# Designing a minibinder for a bacterial YCII-related domain-containing protein

Target sequence: MKKFLVLYQSTVPASEQMRHATPEQAKAGMDAWMSWAGRVGSGIVDMGSPVAAAAKLTGQDQIGAGNSQVGGYSILQAESKDALMGLLKNHPHFMAPGASIEVFEFLPMPGM

Starting binder: GILFKIDPPGRNRADGKYFFQIVILDEDTGTETVRKYSADSIEELKKKLDEAVEELERLIEENR

A model of the two together, with the target as the first chain:
């Protein structure tokens, strides 16, 4: 099994996302996320959490506002990158405007 | 009126519970409210989502 960090990105700011959802639309999005989690099952190592960009450090004393488009994460496991793509097929995150998913494979720990 | 956001669900690593929250903004008063929901399983969380959406629909209608 290989592990992957999965980052959920969107070009729509969080404040914009609050403006226009109906309860029915929000429920449908939530149901899709929960159904995805059920389908993937043991492929989920960490279901993750929503996150917001908070800060960006570019040097020891250079702190700026966070400008990342990342709004959430998960940690998944699969036999290969191709198998992982199967777990992300039709992922509910793609219902969001400007949505993308970026995937990183965890490297082996030293001494493994 | 009422604005709201429901974040995608997550799992709290400390207690293993599944969760979501609803952030509600009353535009007339500027009051922000956070409603939090958690459960031991996705199935139980889905039931809480149904109830939370019904409550949200009533709140929106009462504040039209």
């Amino acid at each position: 099994m290989k592990k992957f960090l999965v980052l959920y990105q969107s070009t729509v700011p969080a404040s914009e996302q609050m403006r226009h959802a109906t309860p029915e639309q929000a429920k449908a999005g939530m149901d899709a996320w929960m159904s995805w989690a059920g389908r993937v099952g043991s492929g989920i190592v960490d279901m993750g959490s929503p996150v917001a960009a908070a800060a960006k450090l570019t040097g020891q004393d250079q702190i700026g506002a966070g400008n990342s488009q990342v709004g959430g994460y998960s940690i998944l496991q699969a036999e290969s990158k191709d198998a992982l793509m199967g777990l992300l097929k039709n992922h509910p995150h793609f219902m969001a405007p400007g949505a993308s998913i970026e995937v990183f494979e965890f490297l082996p720990m030293p001494g493994m | 009126g009422i604005l709201f956001k429901i974040d995608p669900p997550g799992r709290n690593r400390a207690d293993g519970k599944y969760f979501f929250q609803i952030v509600i903004l009353d535009e007339d008063t500027g009051t922000e409210t956070v409603r939090k929901y958690s459960a031991d399983s996705i199935e139980e969380l889905k039931k809480k989502l149904d109830e939370a959406v019904e409550e949200l629909e009533r709140l929106i209608e009462e504040n039209r």

All structures and binding outcomes here are computed predictions, not laboratory measurements.

## Round 1

In the binder's helix, L49 rests against target K27 and M30, and L56 against target P23. What do the swaps L49W and L56V do?

Result: The predicted effect is strongly negative, and the starting design remains the running best. No reliable bound pose emerges, so the new contacts are unknown. Tryptophan may be too bulky at 49, but either swap could be responsible.

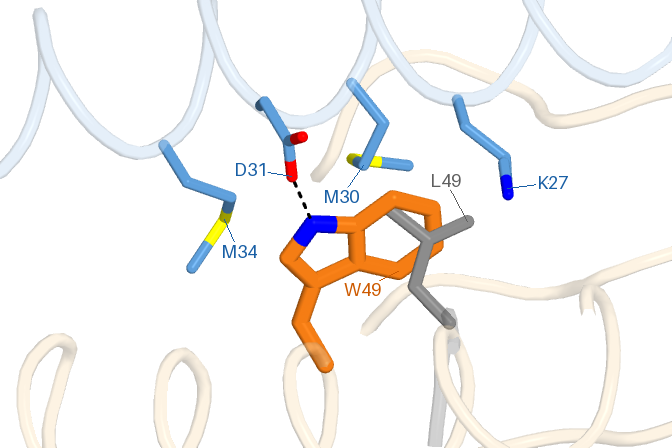
L49W near target K27, M30, D31 and M34, with the old side chain gray, the new one orange and target residues blue. In every panel, a dashed line is a polar contact in that particular model; only those that persist from model to model count as bonds in the text.

## Round 2

Binder L56 and E57 both touch target P23, and E57 lies near the like-charged target E24. How do L56K and E57R fare?

Result: Again the predicted effect is strongly negative, with no trustworthy pose. Both failed placements involve replacing L56, hinting that this leucine matters, perhaps to the binder's own fold.

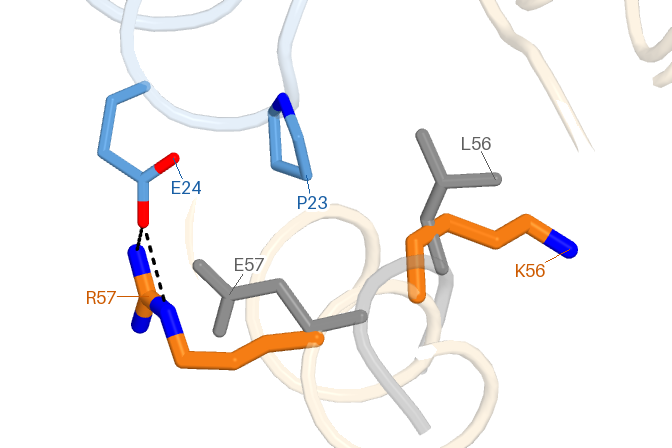
E57R and L56K with target P23 and E24.

## Round 3

Binder loop residue R13 forms a salt bridge with target D46, while helix residue I60 meets target P23. What follows from R13W and I60M?

Result: The pair has a negative predicted effect. M60 still meets P23, but W13 only grazes D46. Losing the charge pair is the likelier cost.

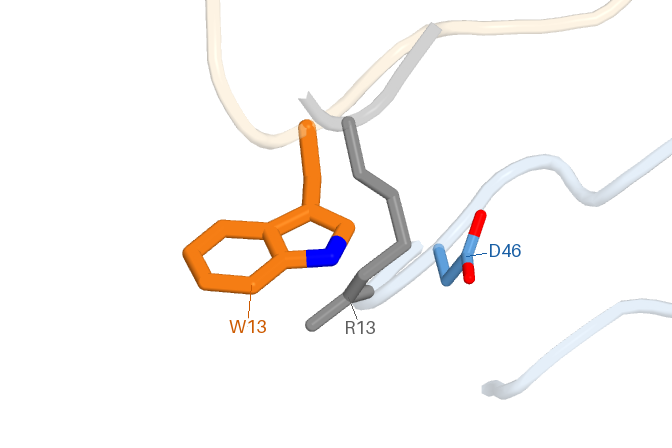
R13W beside target D46.

## Round 4

Binder K46 lies against target M34, and E57 sits by target P23 and E24. What happens with K46M and E57Q?

Result: The predicted effect is neutral, so neither swap is kept. M46 holds the M34 contact, and Q57 stays on P23 without the charge repulsion, while binder L56 leaves P23. Both positions appear tolerant.

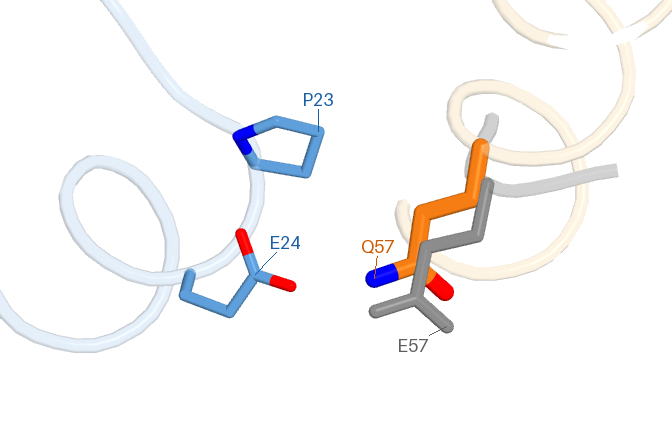
E57Q near target P23 and E24.

## Round 5

K5, in the binder's first strand, contacts target M18, and binder K46 contacts target M34. What is the effect of K5A with K46N?

Result: In the prediction, it is negative. A5 and N46 keep the same partners, so the contacts offer no clear explanation. Shorter side chains may cover the methionines less fully.

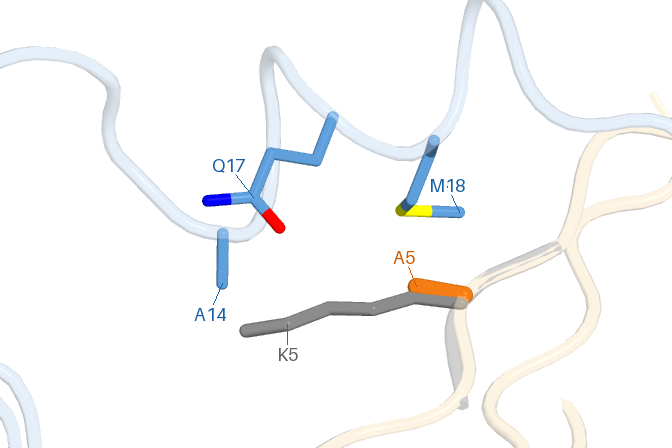
K5A with target A14, Q17 and M18.

## Round 6

With binder K46 on target M34 and binder E57 near target P23 and E24, what do K46R and E57K bring?

Result: The predicted effect is negligible, and both are set aside. R46 keeps M34, forms a salt bridge with target D31, and hydrogen-bonds to the D31 backbone and target S35. K57 pairs with E24. These exposed bonds may gain little over bonds to water.

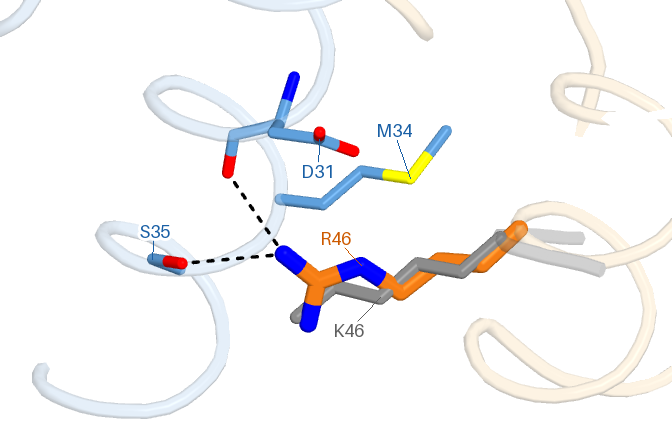
K46R with target D31, M34 and S35.

## Round 7

Binder loop residue D7 touches target P50, and binder K46 touches target M34. How does D7E combined with K46N turn out?

Result: This pair is predicted to be roughly neutral and is not kept. Both contacts persist, though binder V53 and L56 slip off target P23. Since K46N seems tolerable here, K5A becomes the stronger suspect in round 5.

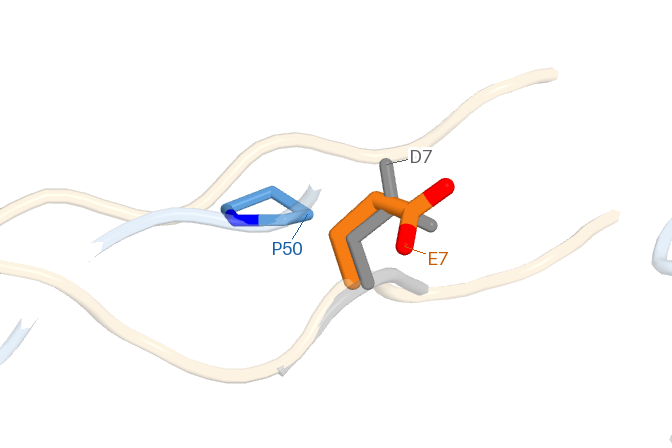
D7E beside target P50.

## Round 8

In the binder's helix, V53 sits against target P23 and K27, and K46 against target M34. What comes of K46M and V53Y?

Result: A negative effect is predicted. M46 keeps M34, and Y53 adds target E24 to its partners, while binder L56 loses P23. K46M was tolerated in round 4, so the large ring at 53 may be a poor fit.

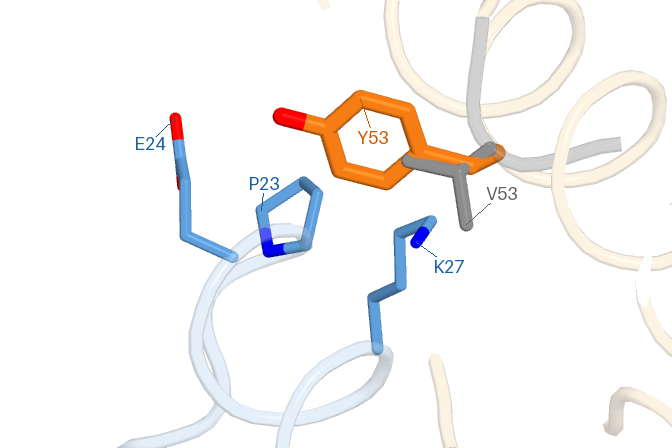
V53Y with target P23, E24 and K27.

## Round 9

Binder loop residue P8 contacts target W33, and G10, in the second strand, brushes target M47 and G48. What do P8Y and G10L change?

Result: Their predicted effect is negative. Y8 touches W33 and hydrogen-bonds to the backbones of target S49 and Y73, and L10 reaches target P50. However, the backbone hydrogen bond between binder R11 and target G48 disappears. Glycine may be what lets these backbones approach.

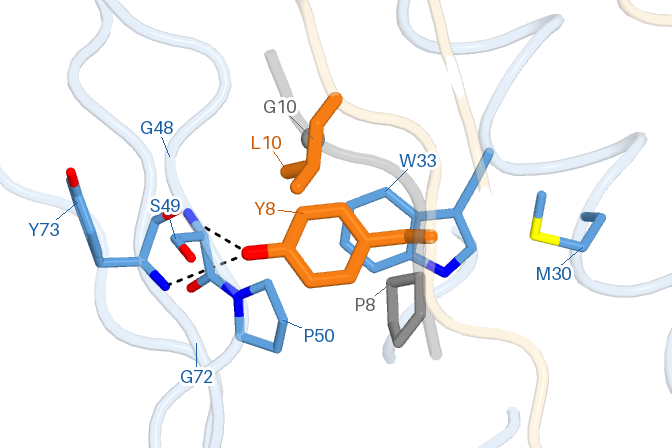
P8Y and G10L with target M30, W33, G48, S49, P50, G72 and Y73.

## Round 10

Binder G10 skims target M47 and G48, while F19, in the third strand, lies on target P50. How do G10L and F19Y perform?

Result: The prediction comes out negative. L10 makes only faint contact, Y19 has no stable partner, and binder P8 and P9 leave target W33. Binder R11 again loses its bond to G48, which points toward the shared swap, G10L.

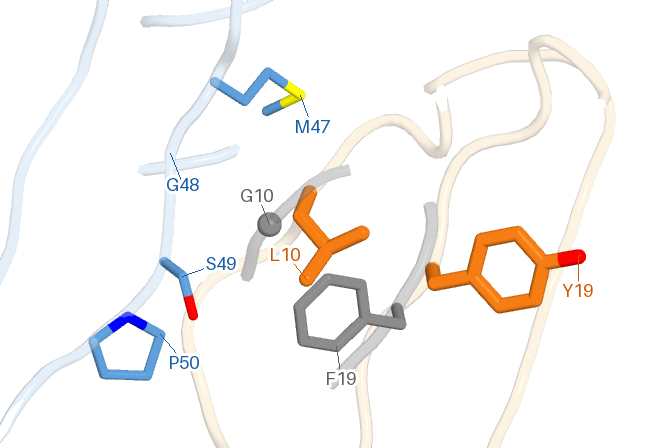
G10L and F19Y near target M47, G48, S49 and P50.

## Round 11

Binder L3, in the first strand, touches target R19, and binder R13 pairs with target D46. What about L3F and R13Q?

Result: Together they have a negative predicted effect. F3 hardly reaches R19, and Q13 trades the salt bridge for contact and a backbone hydrogen bond with target V45. Binder R11 loses target G48 and binder P8 leaves target W33, suggesting an unhelpful shift in pose.

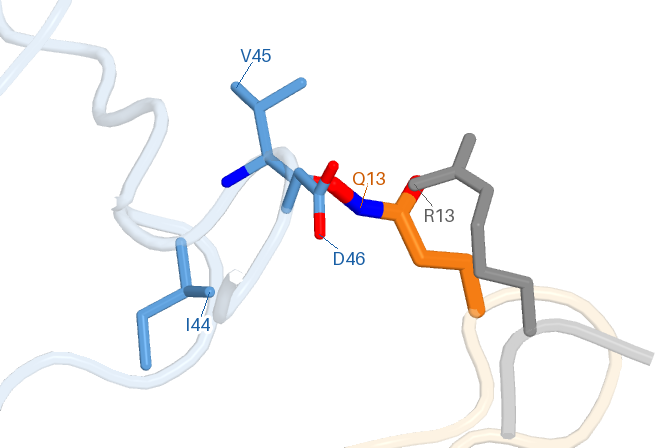
R13Q near target I44, V45 and D46, with the old binder superimposed on the new pose.

## Round 12

Binder helix residue D50 forms a salt bridge with target K27, and E57 sits by target P23 and E24. What results from D50Y and E57K?

Result: The predicted effect is positive, and both swaps enter the running best. Y50 lies against K27 and target D31, hydrogen-bonding to the latter, while K57 forms a salt bridge with E24. E57K brought no gain in round 6, so the tyrosine's broad surface may matter more, though neither swap is tested alone.

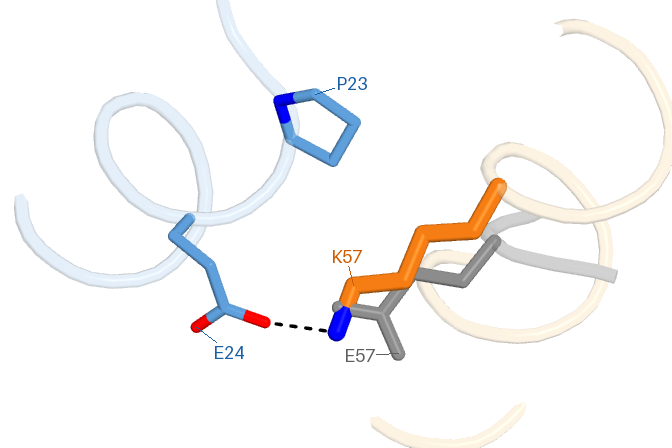
E57K with target P23 and E24.

## Round 13

In the running best, helix residue I42 contacts target M34, and L49 contacts target M30. What do I42L and L49M do?

Result: Another positive effect is predicted, and both are carried forward. L42 only brushes target M34, A37, G38 and M47, while M49 spans target K27 and M30. Slim, flexible methionine may fit this helix surface better than leucine or tryptophan, but the credit cannot be divided.

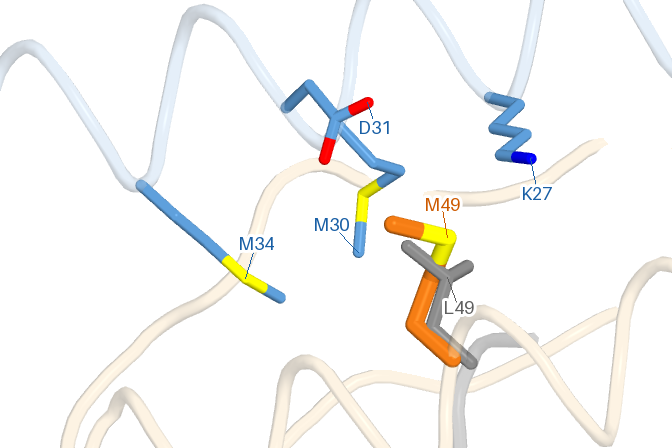
L49M with target K27, M30, D31 and M34.

## Round 14

Binder P8 touches target W33, and F20, in the third strand, touches target M30. How do P8M and F20G compare with the running best?

Result: The predicted effect is sharply negative. M8 spreads across target Y8, W33, G48, S49, P50 and G72, but G20 makes no lasting contact. Binder P9 loses target M30 and M34, and binder R11 loses its G48 bond. Removing the phenyl ring probably leaves a cavity and loosens the binder's strand.

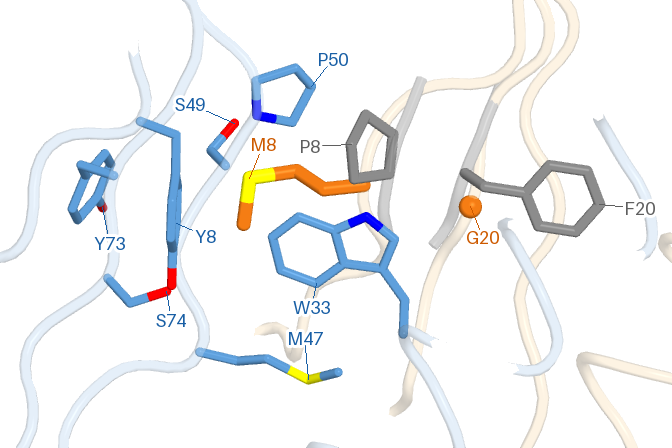
P8M and F20G with target Y8, W33, M47, S49, P50, Y73 and S74.

## Round 15

Binder R13 pairs with target D46, and third-strand Y18 rests on target M47. What follows R13L and Y18R?

Result: A large negative effect is predicted. L13 scarcely touches D46 and target Y73, and R18 scarcely touches M47. Losing both a charge pair and an aromatic cover for methionine probably explains it.

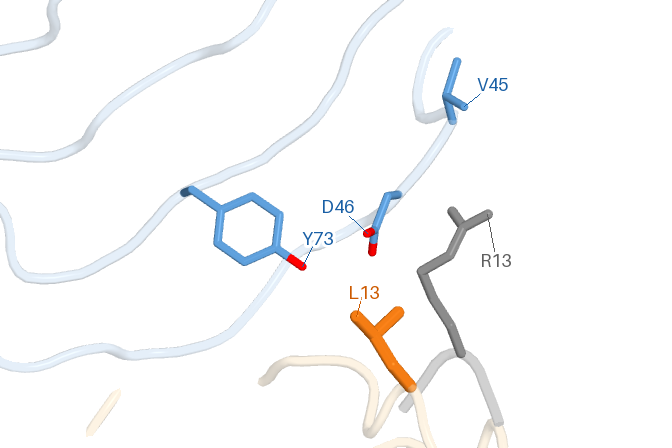
R13L near target V45, D46 and Y73.

## Round 16

Binder P8 contacts target W33, and binder K46 contacts target M34. What is the outcome of P8I with K46R?

Result: The predicted effect is positive, and both swaps are kept. I8 nestles among target Y8, W33, S49, P50 and G72, with binder R11 still bonded to target G48. R46 regains its round 6 bonds to target D31 and S35. Those gave no net gain then, so isoleucine filling a largely nonpolar pocket may be the main contribution.

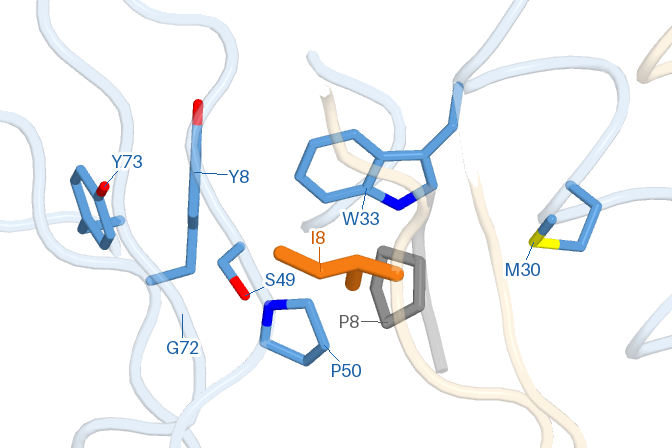
P8I with target Y8, M30, W33, S49, P50, G72 and Y73.

## The final design

The overall best comes from round 16 and carries P8I, I42L, K46R, L49M, D50Y and E57K. Its modelled interface is confident, and its predicted binding is far better than the start's.

Final binder: GILFKIDIPGRNRADGKYFFQIVILDEDTGTETVRKYSADSLEELRKKMYEAVEELKRLIEENR

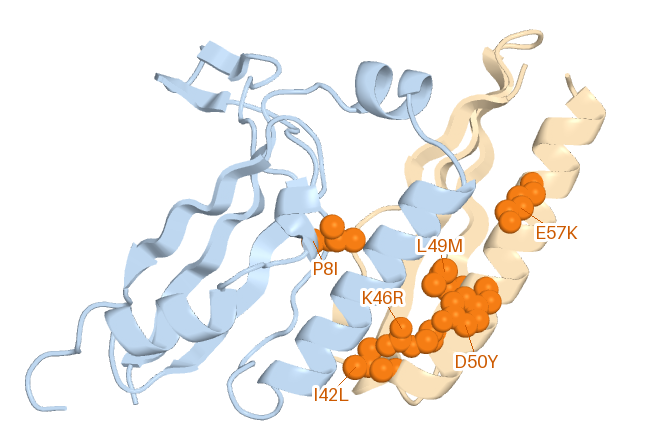
The final complex, with the target pale blue, the binder pale orange and the changed side chains as orange spheres.

## What this target wants

Because swaps come in pairs, lessons about single positions are inferences.

The predictions favor nonpolar cover for target M30, W33, M34 and M47, supplied by binder I6, I8, P9, Y18, F20, L45 and M49. Isoleucine suits position 8, and flexible methionine suits 49. Binder F4, V53 and I60 cover target P23, F19 covers target P50, and L3 and K5 meet target M18.

Among polar contacts, the predictions favor preserving the backbone bond from binder R11 to target G48, with glycine at 10, and keeping R13 beside target D46, although the final model shows contact there without a salt bridge. Tyrosine at 50 suits target K27 and D31. Positive side chains at 46 and 57 complement target D31 and E24 but appear insufficient on their own.

The predictions disfavor large rings at binder positions 49 and 53, leucine at 10, shortening K5, and replacing R13, Y18, F20 or L56. Added contacts seem to help only when the existing fit survives.